Designing an antibody Fv against Hanseniaspora late endosomal/lysosomal adaptor and MAPK and MTOR activator 5

Target sequence, possibly a single domain of the protein: MSVDLQQIDLTKLIPHAIGHIAFDENKKIVNCSGIGIERSKNLEEIDQLNDIEVEDNFALIEQGPVKIYIYRNEGQTVAVYSYTGN

Starting antibody: VH: EVQLVESGGGLIQPGGSLRLSCAASGLTLSKYRTSWVRQAPGKGLEWVSVLYPNGETYYAGSVKGRFTISRDNSKNTLYLQMNSLRAEDTAVYYCARDDADDLKMVWGQGTTVTVSS VL: DIQMTQSPSSLSASVGDRVTITCRASQSIYILLNWYQQKPGKAPKLLIYAATNLESGVPSRFSGSGSGTDFTLTISSLQPEDFATYYCQQFPASPAITFGPGTKVDIK

Here is the predicted structure of the unmutated complex.
């Protein structure tokens, strides 16, 4: 049984990950996990994530005790939510 | 201080209808995911329904089609309209606000619904 | 929907005992797991949020651990006021907020 090894689970690379949202350049949800399941139901959230400019394909946003790690490449965006407590 | 106060509980016959209210202070309900949770006498906690800021609603299978969750933003009040009530709907009903940012639920003190002949 | 189970369903313990209660989710919920204490006739009281964080005003004898699917609530030295029912709750990993069936802790 083959496994797609090109799909890296970014939630396992980010400390204290609590979920993610992946979406394409048209803001269509590709998949989500954890808190991302709830957050993906908020179109304002997706719009804000899409509007964040990345440097070297990455950006970091802090919302209180939650950090959002954004990776964007070739129109695909992955936002990983991380809970740091502060 | 955030406070959630439920009201509207009481004694009702099977087949009847009742509307529960949850008045909020110290927060704007429309900004949060809000829900109803119930507990039948001697039983565990059972989720009933949830309302999202965007207006989406979800229901437990046991109440779907009979109960409707809603919100009046001008009164900062969450509602649960309960129709076609059954004996198994007898419970204490709690309203709750959750917040993905702090990962906590805030609960009211509950209102009691008794469905019996 | 995410199914939550708890073990044991009940236990008897003496004051001073170390008590361990486990909770399991049917799929990974990361650390999105809360613990509640409930005494008869009272609303549930939050003890632990996000798997390990102690709620303000909760005694330090309570602690939580785990991530993914397996979680533990520990009471390091049981006190008379700790005899209650304890619930785990996944939150907010799905629209359906689900609770474990509860663990009753009784006086031995």
């Amino acid at each position: 049984m083959s496994v797609d090894l090109q799909q890296i689970d970014l939630t396992k690379l980010i400390p204290h990950a609590i979920g993610h949202i992946a979406f394409d350049e048209n803001k269509k949800i590709v998949n989500c996990s954890g808190i991302g399941i709830e957050r993906s139901k908020n179109l304002e959230e997706i719009d804000q994530l899409n509007d964040i400019e990345v440097e070297d394909n990455f950006a970091l946003i802090e919302q209180g005790p939650v950090k959002i790690y954004i990776y964007r490449n070739e129109g695909q965006t992955v936002a990983v939510y991380s809970y740091t407590g502060n | 201080e955030v406070q959630l106060v439920e009201s509207g509980g009481g004694l009702i016959q099977p087949g009847g209808s009742l509307r529960l209210s949850c008045a909020a202070s110290g927060l704007t309900l429309s900004k949060y995911r809000t829900s109803w949770v119930r507990q039948a006498p001697g039983k565990g906690l059972e989720w009933v329904s949830v309302l999202y800021p965007n207006g989406e609603t979800y229901y437990a299978g046991s109440v779907k089609g009979r109960f409707t969750i809603s919100r009046d933003n001008s009164k900062n009040t969450l509602y649960l309209q309960m129709n076609s009530l059954r004996a198994e709907d007898t419970a204490v009903y709690y309203c709750a606000r959750d917040d993905a940012d702090d990962l906590k639920m805030v609960w009211g003190q509950g209102t009691t619904v008794t469905v019996s002949s | 929907d995410i199914q939550m189970t708890q073990s044991p369903s009940s236990l008897s313990a003496s004051v001073g005992d170390r008590v361990t209660i486990t909770c399991r989710a049917s799929q990974s919920i990361y650390i999105l797991l809360n613990w509640y204490q409930q005494k008869p006739g009272k609303a549930p009281k939050l003890l632990i949020y996000a798997a390990t964080n102690l709620e303000s005003g909760v005694p330090s004898r309570f602690s939580g651990s785990g991530s993914g699917t397996d979680f533990t609530l520990t009471i390091s030295s049981l006190q008379p006021e700790d005899f209650a029912t304890y619930y785990c709750q996944q939150f907010p990993a799905s629209p359906a907020i689900t609770f474990g069936p509860g663990t009753k802790v009784d006086i031995k």

The site combines helical target residues (including Ile35, Ile37, Glu38, Arg39 and Lys41), strand residues (Ile18, Gly19, Ser33, Val66 and Tyr83) and loop residues such as Ala17, Gly34 and Asn42. All structures and outcomes here are computed, so statements about binding describe predicted interface quality, untested by experiment.

HC and LC mark the antibody's heavy and light chains, each numbered sequentially. Every round mutates the baseline, the best design so far, and is compared with it.

1. What does HC Asp101→Glu + LC Pro92→Lys, in CDR-H3 and CDR-L3, do to the starting design? Prediction: The variant ranks lower and is dropped. In the baseline, HC Asp101 forms a salt bridge with target Arg39, and LC Pro92 rests against target Ile35 and Glu38. The variant has no reliably modelled complex. Glutamate keeps the charge but adds length, while lysine changes both charge and shape; this round cannot separate their effects.

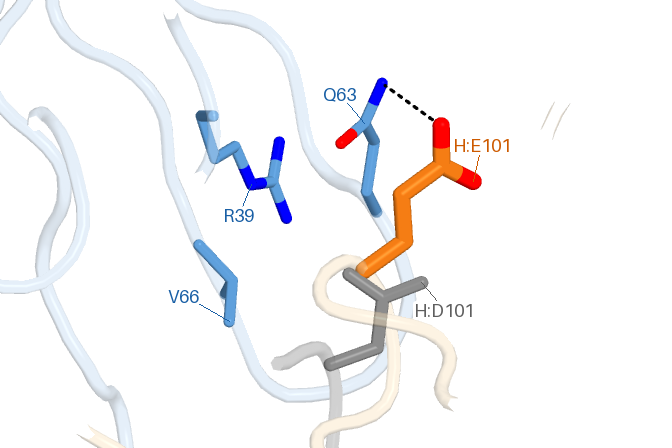
HC Asp101→Glu, with the old side chain gray, the new one orange, and target Arg39, Gln63 and Val66 blue. Dashes in these pictures mark polar contacts in a single prediction; the text counts only contacts that most of the models share.

2. How does LC Pro92→Lys fare alone? Prediction: It gives a poorer predicted binder, so the baseline stands. The antibody's placement is again uncertain, showing that this mutation is enough to do harm. Proline restrains the backbone and offers a compact nonpolar surface to target Ile35 and Glu38. Flexible lysine probably supplies neither benefit, even though its charge looks suited to the glutamate.

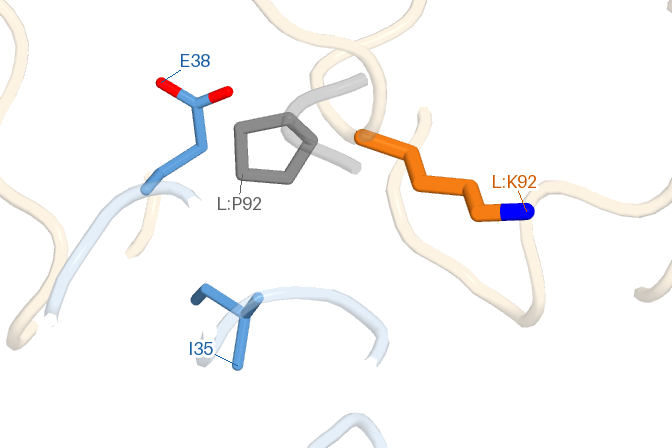
LC Pro92→Lys beside target Ile35 and Glu38.

3. What follows from LC Leu32→Gly in CDR-L1? Prediction: The design ranks lower, and leucine stays. Its side chain lies against target Ile18, Gly34 and Ile35, and without it no dependable binding arrangement emerges. Glycine likely leaves this hydrophobic patch uncovered and may also loosen the loop.

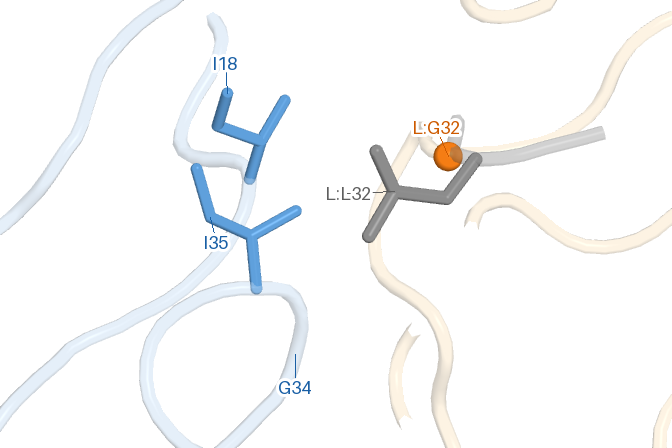
LC Leu32→Gly with target Ile18, Gly34 and Ile35.

4. Where does HC Asp98→Arg + LC Tyr30→Asp, in CDR-H3 and CDR-L1, rank? Prediction: It ranks lower, and neither mutation is kept. HC Asp98 sits near the like-charged target Glu38, so arginine seems a reasonable replacement. However, LC Tyr30 covers target Ala17, Ile18, Gly19 and Gly34 and hydrogen bonds to target Ser33. Losing that ring may outweigh any charge benefit, although the new complex is too uncertain to read and arginine could itself fit badly.

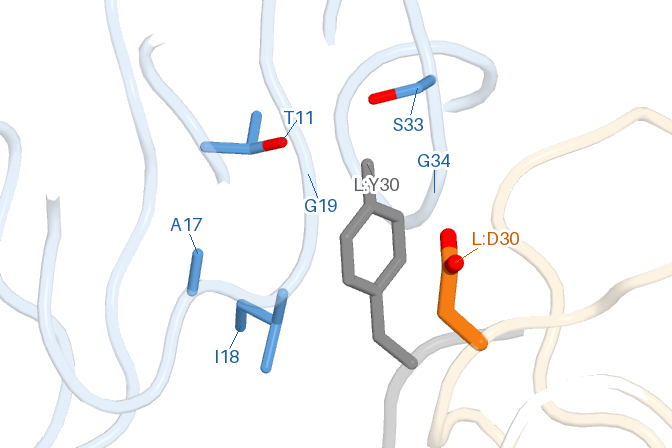
LC Tyr30→Asp near target Ala17, Ile18, Gly19, Ser33 and Gly34, with the variant overlaid on the earlier pose.

5. What is the effect of HC Arg33→His + HC Ala100→Ser, in CDR-H1 and CDR-H3? Prediction: This is a better predicted binder and becomes the baseline. HC Arg33 only leaned on target Glu38, whereas histidine also hydrogen bonds to it. HC Ala100 touched target Ile35; serine instead hydrogen bonds to target Glu38 and Arg39, with a backbone hydrogen bond to the latter as well. LC Pro95 also meets target Ile37. Polar partners plausibly suit this charged helix, but neither mutation can be credited alone.

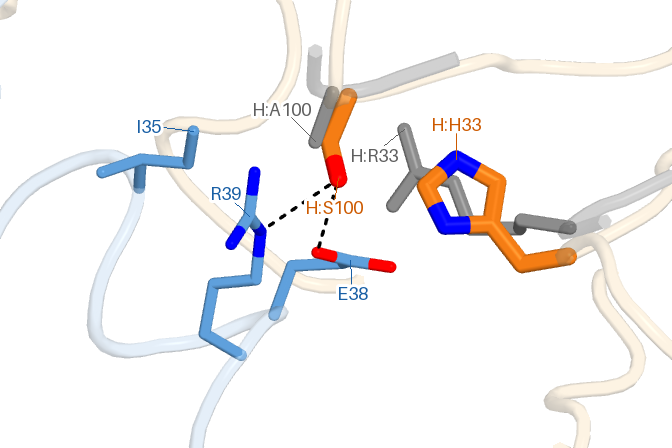
HC Arg33→His + HC Ala100→Ser with target Ile35, Glu38 and Arg39.

6. How does CDR-H3 respond to HC Ser100→Thr + HC Leu103→Glu? Prediction: The variant ranks far lower and is discarded. No trustworthy complex replaces the one in which HC Ser100 bonds to target Glu38 and Arg39 and HC Leu103 contacts target Tyr83. Threonine's extra methyl group may crowd the helix, and glutamate may pay a price for shedding water beside an aromatic ring.

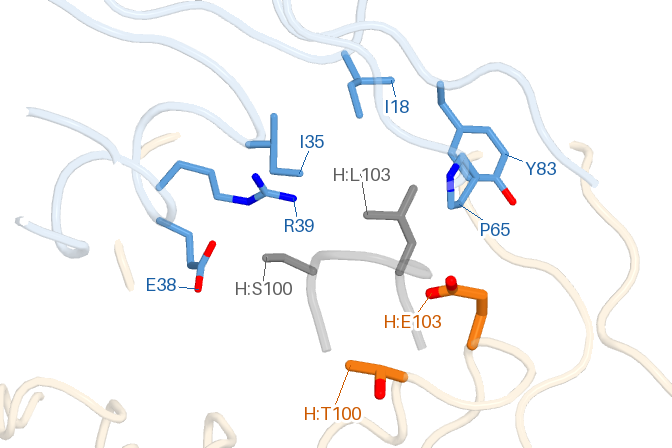
HC Ser100→Thr + HC Leu103→Glu, overlaid on the earlier pose, with target Ile18, Ile35, Glu38, Arg39 and Tyr83.

7. What about HC Asn54→Glu + LC Leu32→Phe, in CDR-H2 and CDR-L1? Prediction: The result is a much poorer predicted binder, leaving the baseline in place. HC Asn54 touches target Lys41, which glutamate might attract, but the variant cannot be placed with confidence. Phenylalanine may be too bulky for the space that LC Leu32 fills against target Ile18, Gly34 and Ile35. Together with round 3, this suggests a size preference, though the HC mutation could also be responsible.

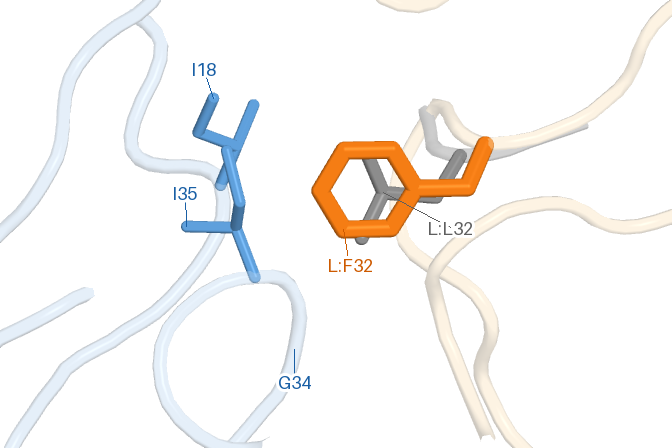
LC Leu32→Phe beside target Ile18, Gly34 and Ile35.

8. How does HC His33→Ala + LC Ala93→Leu, in CDR-H1 and CDR-L3, compare? Prediction: It ranks higher, and both mutations carry forward. HC Ala33 still touches target Glu38 but loses the hydrogen bond. LC Ala93 only grazed target Gly34 and Ile37, while leucine settles against that glycine. Meanwhile LC Tyr30 loses its bond to target Ser33, LC Leu32 its contact with target Gly34, and LC Pro92 its contact with target Ile35. These changes do not readily explain the gain.

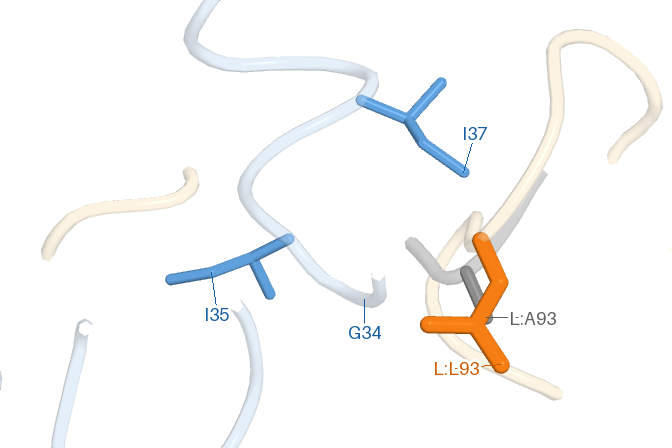
LC Ala93→Leu with target Gly34, Ile35 and Ile37.

9. What happens with HC Leu103→Glu + LC Ala50→Lys, in CDR-H3 and CDR-L2? Prediction: The design ranks far lower and is set aside. In the baseline both residues touch target Tyr83, and HC Leu103 also reaches target Ile18. The variant yields no convincing complex. Placing charges against this largely nonpolar surface is a likely cause, consistent with round 6.

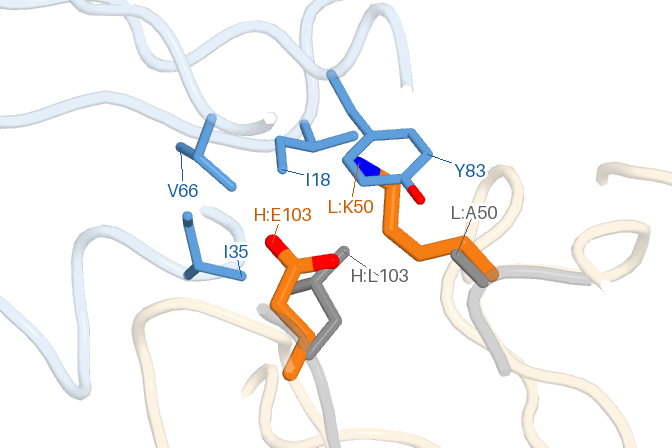
HC Leu103→Glu + LC Ala50→Lys, overlaid on the earlier pose, with target Ile18, Ile35, Val66 and Tyr83.

10. What comes of HC Leu103→Arg + LC Leu93→Phe? Prediction: The pair makes a far poorer predicted binder and is not kept. The antibody adopts a different pose. HC Arg103 merely brushes target Tyr83 and Thr84, giving up leucine's packing against target Ile18 and Tyr83. LC Phe93 leaves target Gly34 for Ile35 and Glu38, with a backbone hydrogen bond to target Arg39. Charge of either sign appears unwelcome at HC position 103, though it is never tested alone.

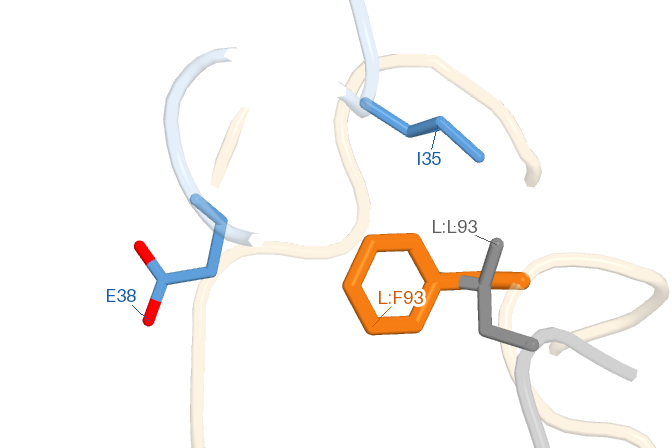
LC Leu93→Phe with target Ile35 and Glu38, the old binder overlaid on the new pose.

11. Where does HC Glu56→Arg + HC Asp98→Glu, in CDR-H2 and CDR-H3, land? Prediction: It ranks much lower, so the baseline holds. The new geometry is unreliable, but the old contacts suggest two problems. HC Glu56 lies against target Lys41, where arginine would bring positive charges together. Glutamate at HC position 98 preserves the negative charge near target Glu38 and could carry it closer.

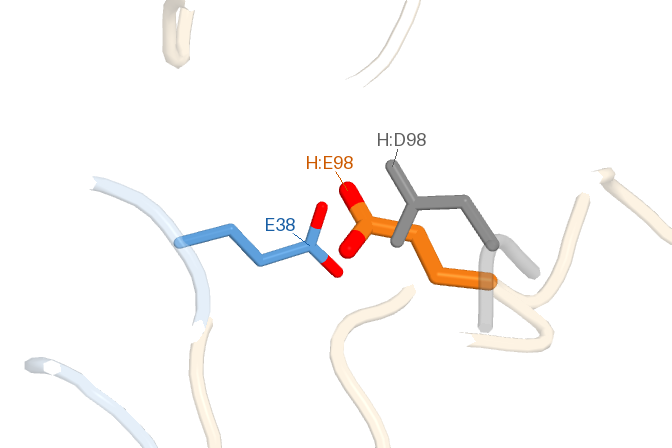
HC Asp98→Glu beside target Glu38, with the variant overlaid on the earlier pose.

12. What does HC Asp98→Asn do by itself? Prediction: It gives a better predicted binder, the new baseline. Asparagine is about the size of aspartate, but it is neutral and can donate hydrogen bonds. It now touches and bonds to target Glu38, while LC Tyr49 gains a hydrogen bond to target Asn86. The improvement belongs to this mutation, most likely because it relieves repulsion between two acids.

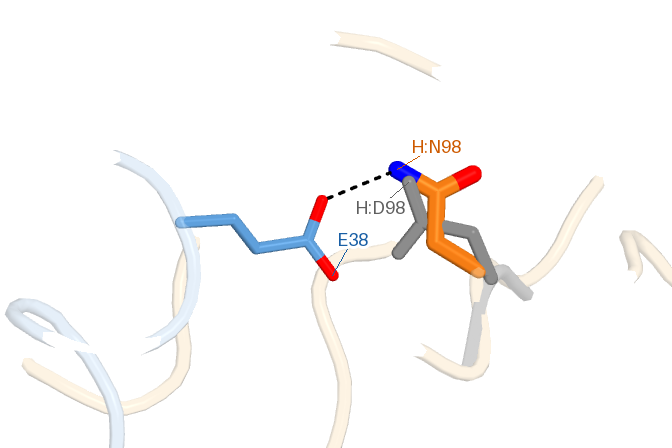
HC Asp98→Asn beside target Glu38.

13. How does HC Tyr52→Asp in CDR-H2 fare? Prediction: The variant ranks far lower, and tyrosine is retained. The ring spans target Glu38 and Lys41. Aspartate keeps the lysine contact and adds a salt bridge to it, but no longer reaches the glutamate. HC Glu56 also loses its packing against target Lys41, although HC Ala33 gains a backbone hydrogen bond to target Glu38. Broad aromatic contact seems worth more here than an added ion pair.

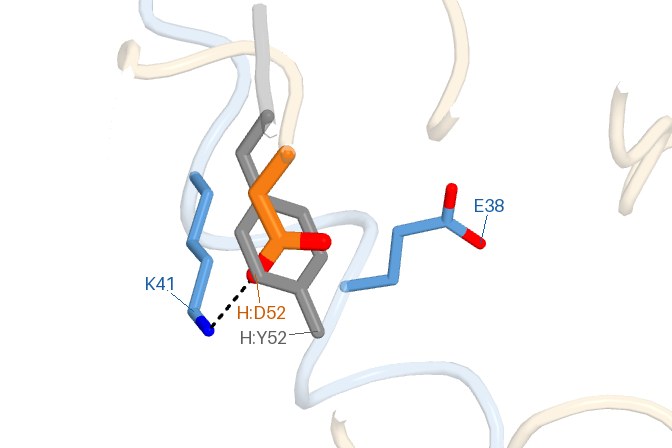
HC Tyr52→Asp with target Glu38 and Lys41.

14. What results from HC Pro53→Ile + HC Asp101→Trp, in CDR-H2 and CDR-H3? Prediction: This is a much poorer predicted binder and is dropped. Isoleucine touches target Asn42, as proline did. Tryptophan trades the salt bridge with target Arg39 for packing against target Arg39, Gln63, Val66, Ile68 and Tyr81. HC Ser100 gains contacts, and HC Glu56 exchanges packing for a salt bridge with target Lys41. However, HC Asn54 loses its backbone-to-backbone hydrogen bond with that lysine, and HC Leu103 leaves target Val66. Removing proline may disturb CDR-H2, or tryptophan may be too large.

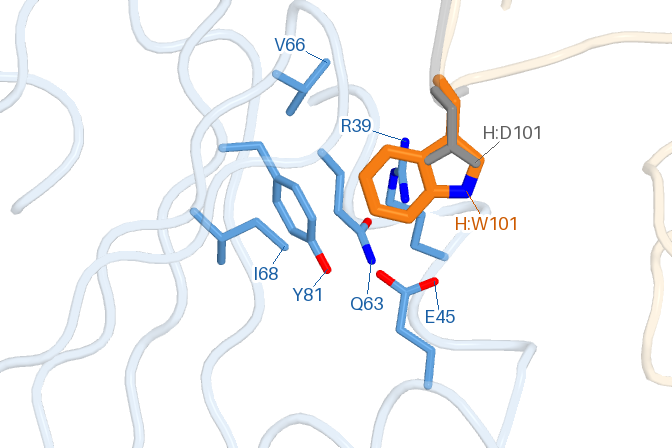
HC Asp101→Trp among target Arg39, Glu45, Gln63, Val66, Ile68 and Tyr81.

15. How does HC Asn98→Tyr + LC Leu93→Ala compare? Prediction: It ranks higher and takes over as the baseline. Tyrosine lies against target Glu38 without asparagine's hydrogen bond, and the restored LC Ala93 only skims target Gly34 and Ile37. HC Ser100 gains contact with target Ile35 and a hydrogen bond to target Glu38, and HC Glu56 forms a salt bridge with target Lys41. HC Ala33 and HC Leu103 lose touch with target Glu38 and Val66, respectively. A better overall fit to the helix is plausible, but the mutations' shares are unknown.

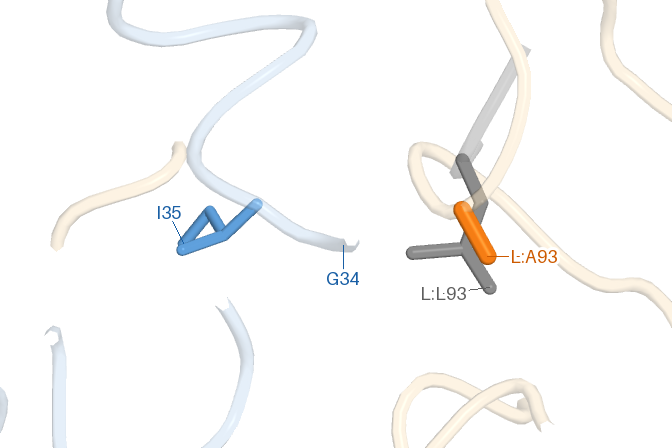
LC Leu93→Ala with target Gly34 and Ile35.

16. What is the effect of HC Asp101→Tyr + LC Asn53→Asp, in CDR-H3 and CDR-L2? Prediction: The design ranks about level, and the baseline is unchanged. HC Tyr101 rests on target Arg39 and Gln63 in place of the salt bridge. LC Asp53 packs against and hydrogen bonds to target Tyr83, which asparagine scarcely reached. Gains and losses may cancel, so the salt bridge appears replaceable in this setting.

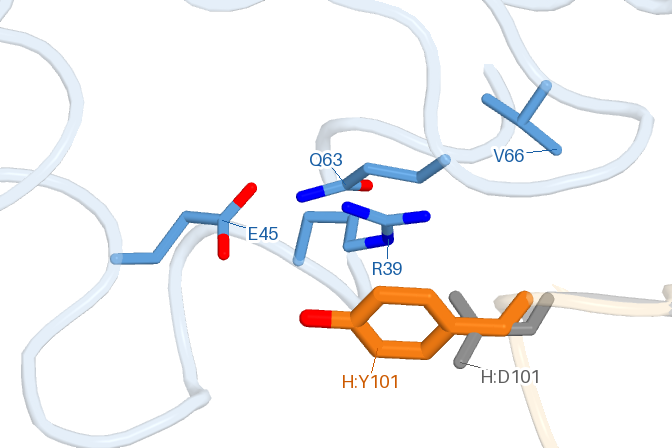
HC Asp101→Tyr with target Arg39, Glu45, Gln63 and Val66.

17. What about LC Tyr30→Leu + LC Tyr49→Glu, in CDR-L1 and the framework? Prediction: The variant is a poorer predicted binder and is not adopted. In this baseline LC Tyr30 covers target Ala17, Ile18, Gly19 and Gly34 and again bonds to target Ser33; leucine reaches only target Ile18. LC position 49 hardly meets target Tyr83 with either residue. LC Asn53 gains contact with that tyrosine, while HC Ser100 loses target Ile35. The reduced coverage at LC position 30 is the likelier cause, in keeping with round 4.

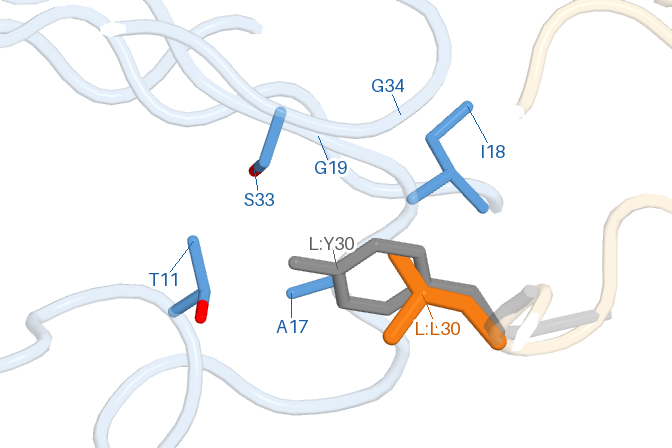
LC Tyr30→Leu near target Ala17, Ile18, Gly19, Ser33 and Gly34.

18. Where does HC Tyr52→Leu + HC Leu103→Phe rank? Prediction: It ranks far lower, and the baseline stays. HC Phe103 extends leucine's contacts with target Ile18 and Tyr83 to Ile35 and Val66, and LC Phe91 meets target Glu38. Yet HC Leu52 keeps only target Lys41, losing Glu38. Packing also disappears between HC Tyr58 and target Lys41, HC Ser100 and target Arg39, and LC Tyr30 and target Gly19. Round 13 points to the missing HC Tyr52 ring, though phenylalanine may also push the interface out of position.

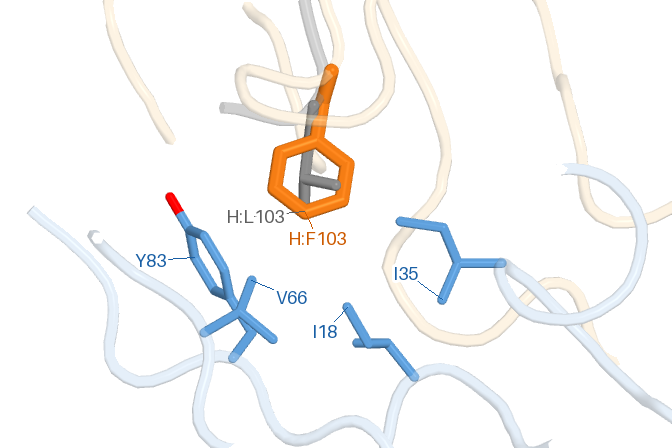
HC Leu103→Phe among target Ile18, Ile35, Val66 and Tyr83.

The best design is that of round 15, a far better predicted binder than the start, with a confidently modelled interface. Its net mutations are HC Arg33→Ala + HC Asp98→Tyr + HC Ala100→Ser.

Final sequence: VH: EVQLVESGGGLIQPGGSLRLSCAASGLTLSKYATSWVRQAPGKGLEWVSVLYPNGETYYAGSVKGRFTISRDNSKNTLYLQMNSLRAEDTAVYYCARYDSDDLKMVWGQGTTVTVSS VL: DIQMTQSPSSLSASVGDRVTITCRASQSIYILLNWYQQKPGKAPKLLIYAATNLESGVPSRFSGSGSGTDFTLTISSLQPEDFATYYCQQFPASPAITFGPGTKVDIK

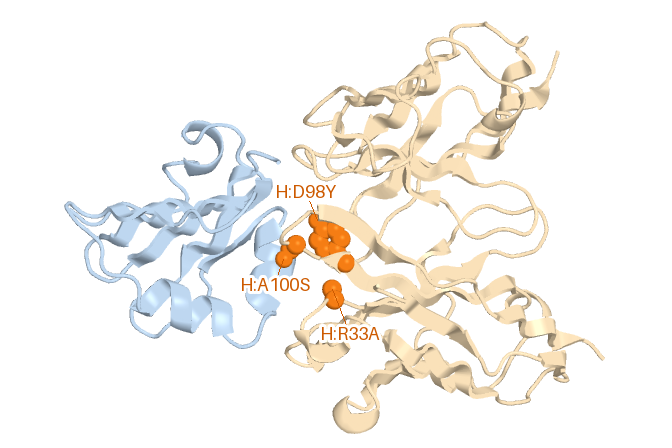
The whole final complex, with the target pale blue, the binder pale orange and side chains that differ from the start as orange spheres.

Along the target's charged helix, the predictions favor aromatic packing and neutral hydrogen bonding around Glu38: tyrosine at HC 52, an uncharged residue such as tyrosine or asparagine at HC 98, and a small hydroxyl side chain at HC 100. Alanine suffices at HC 33. HC Asn54, Glu56 and Tyr58 surround target Lys41, while HC Asp101 pairs with target Arg39, though tyrosine may substitute there.

Over target Ile18, Gly34, Ile35 and Tyr83, the predictions favor uncharged side chains of fitting size: a broad ring at LC 30, leucines at LC 32 and HC 103, and proline at LC 92. They argue against an acid next to target Glu38, charges on the nonpolar patch, and giving up well-placed rings. The evidence is firmest at HC 52, HC 98, LC 32 and LC 92, where single mutations isolate the effect. An added salt bridge or a larger side chain is no assurance of better predicted binding when neighbouring contacts are lost.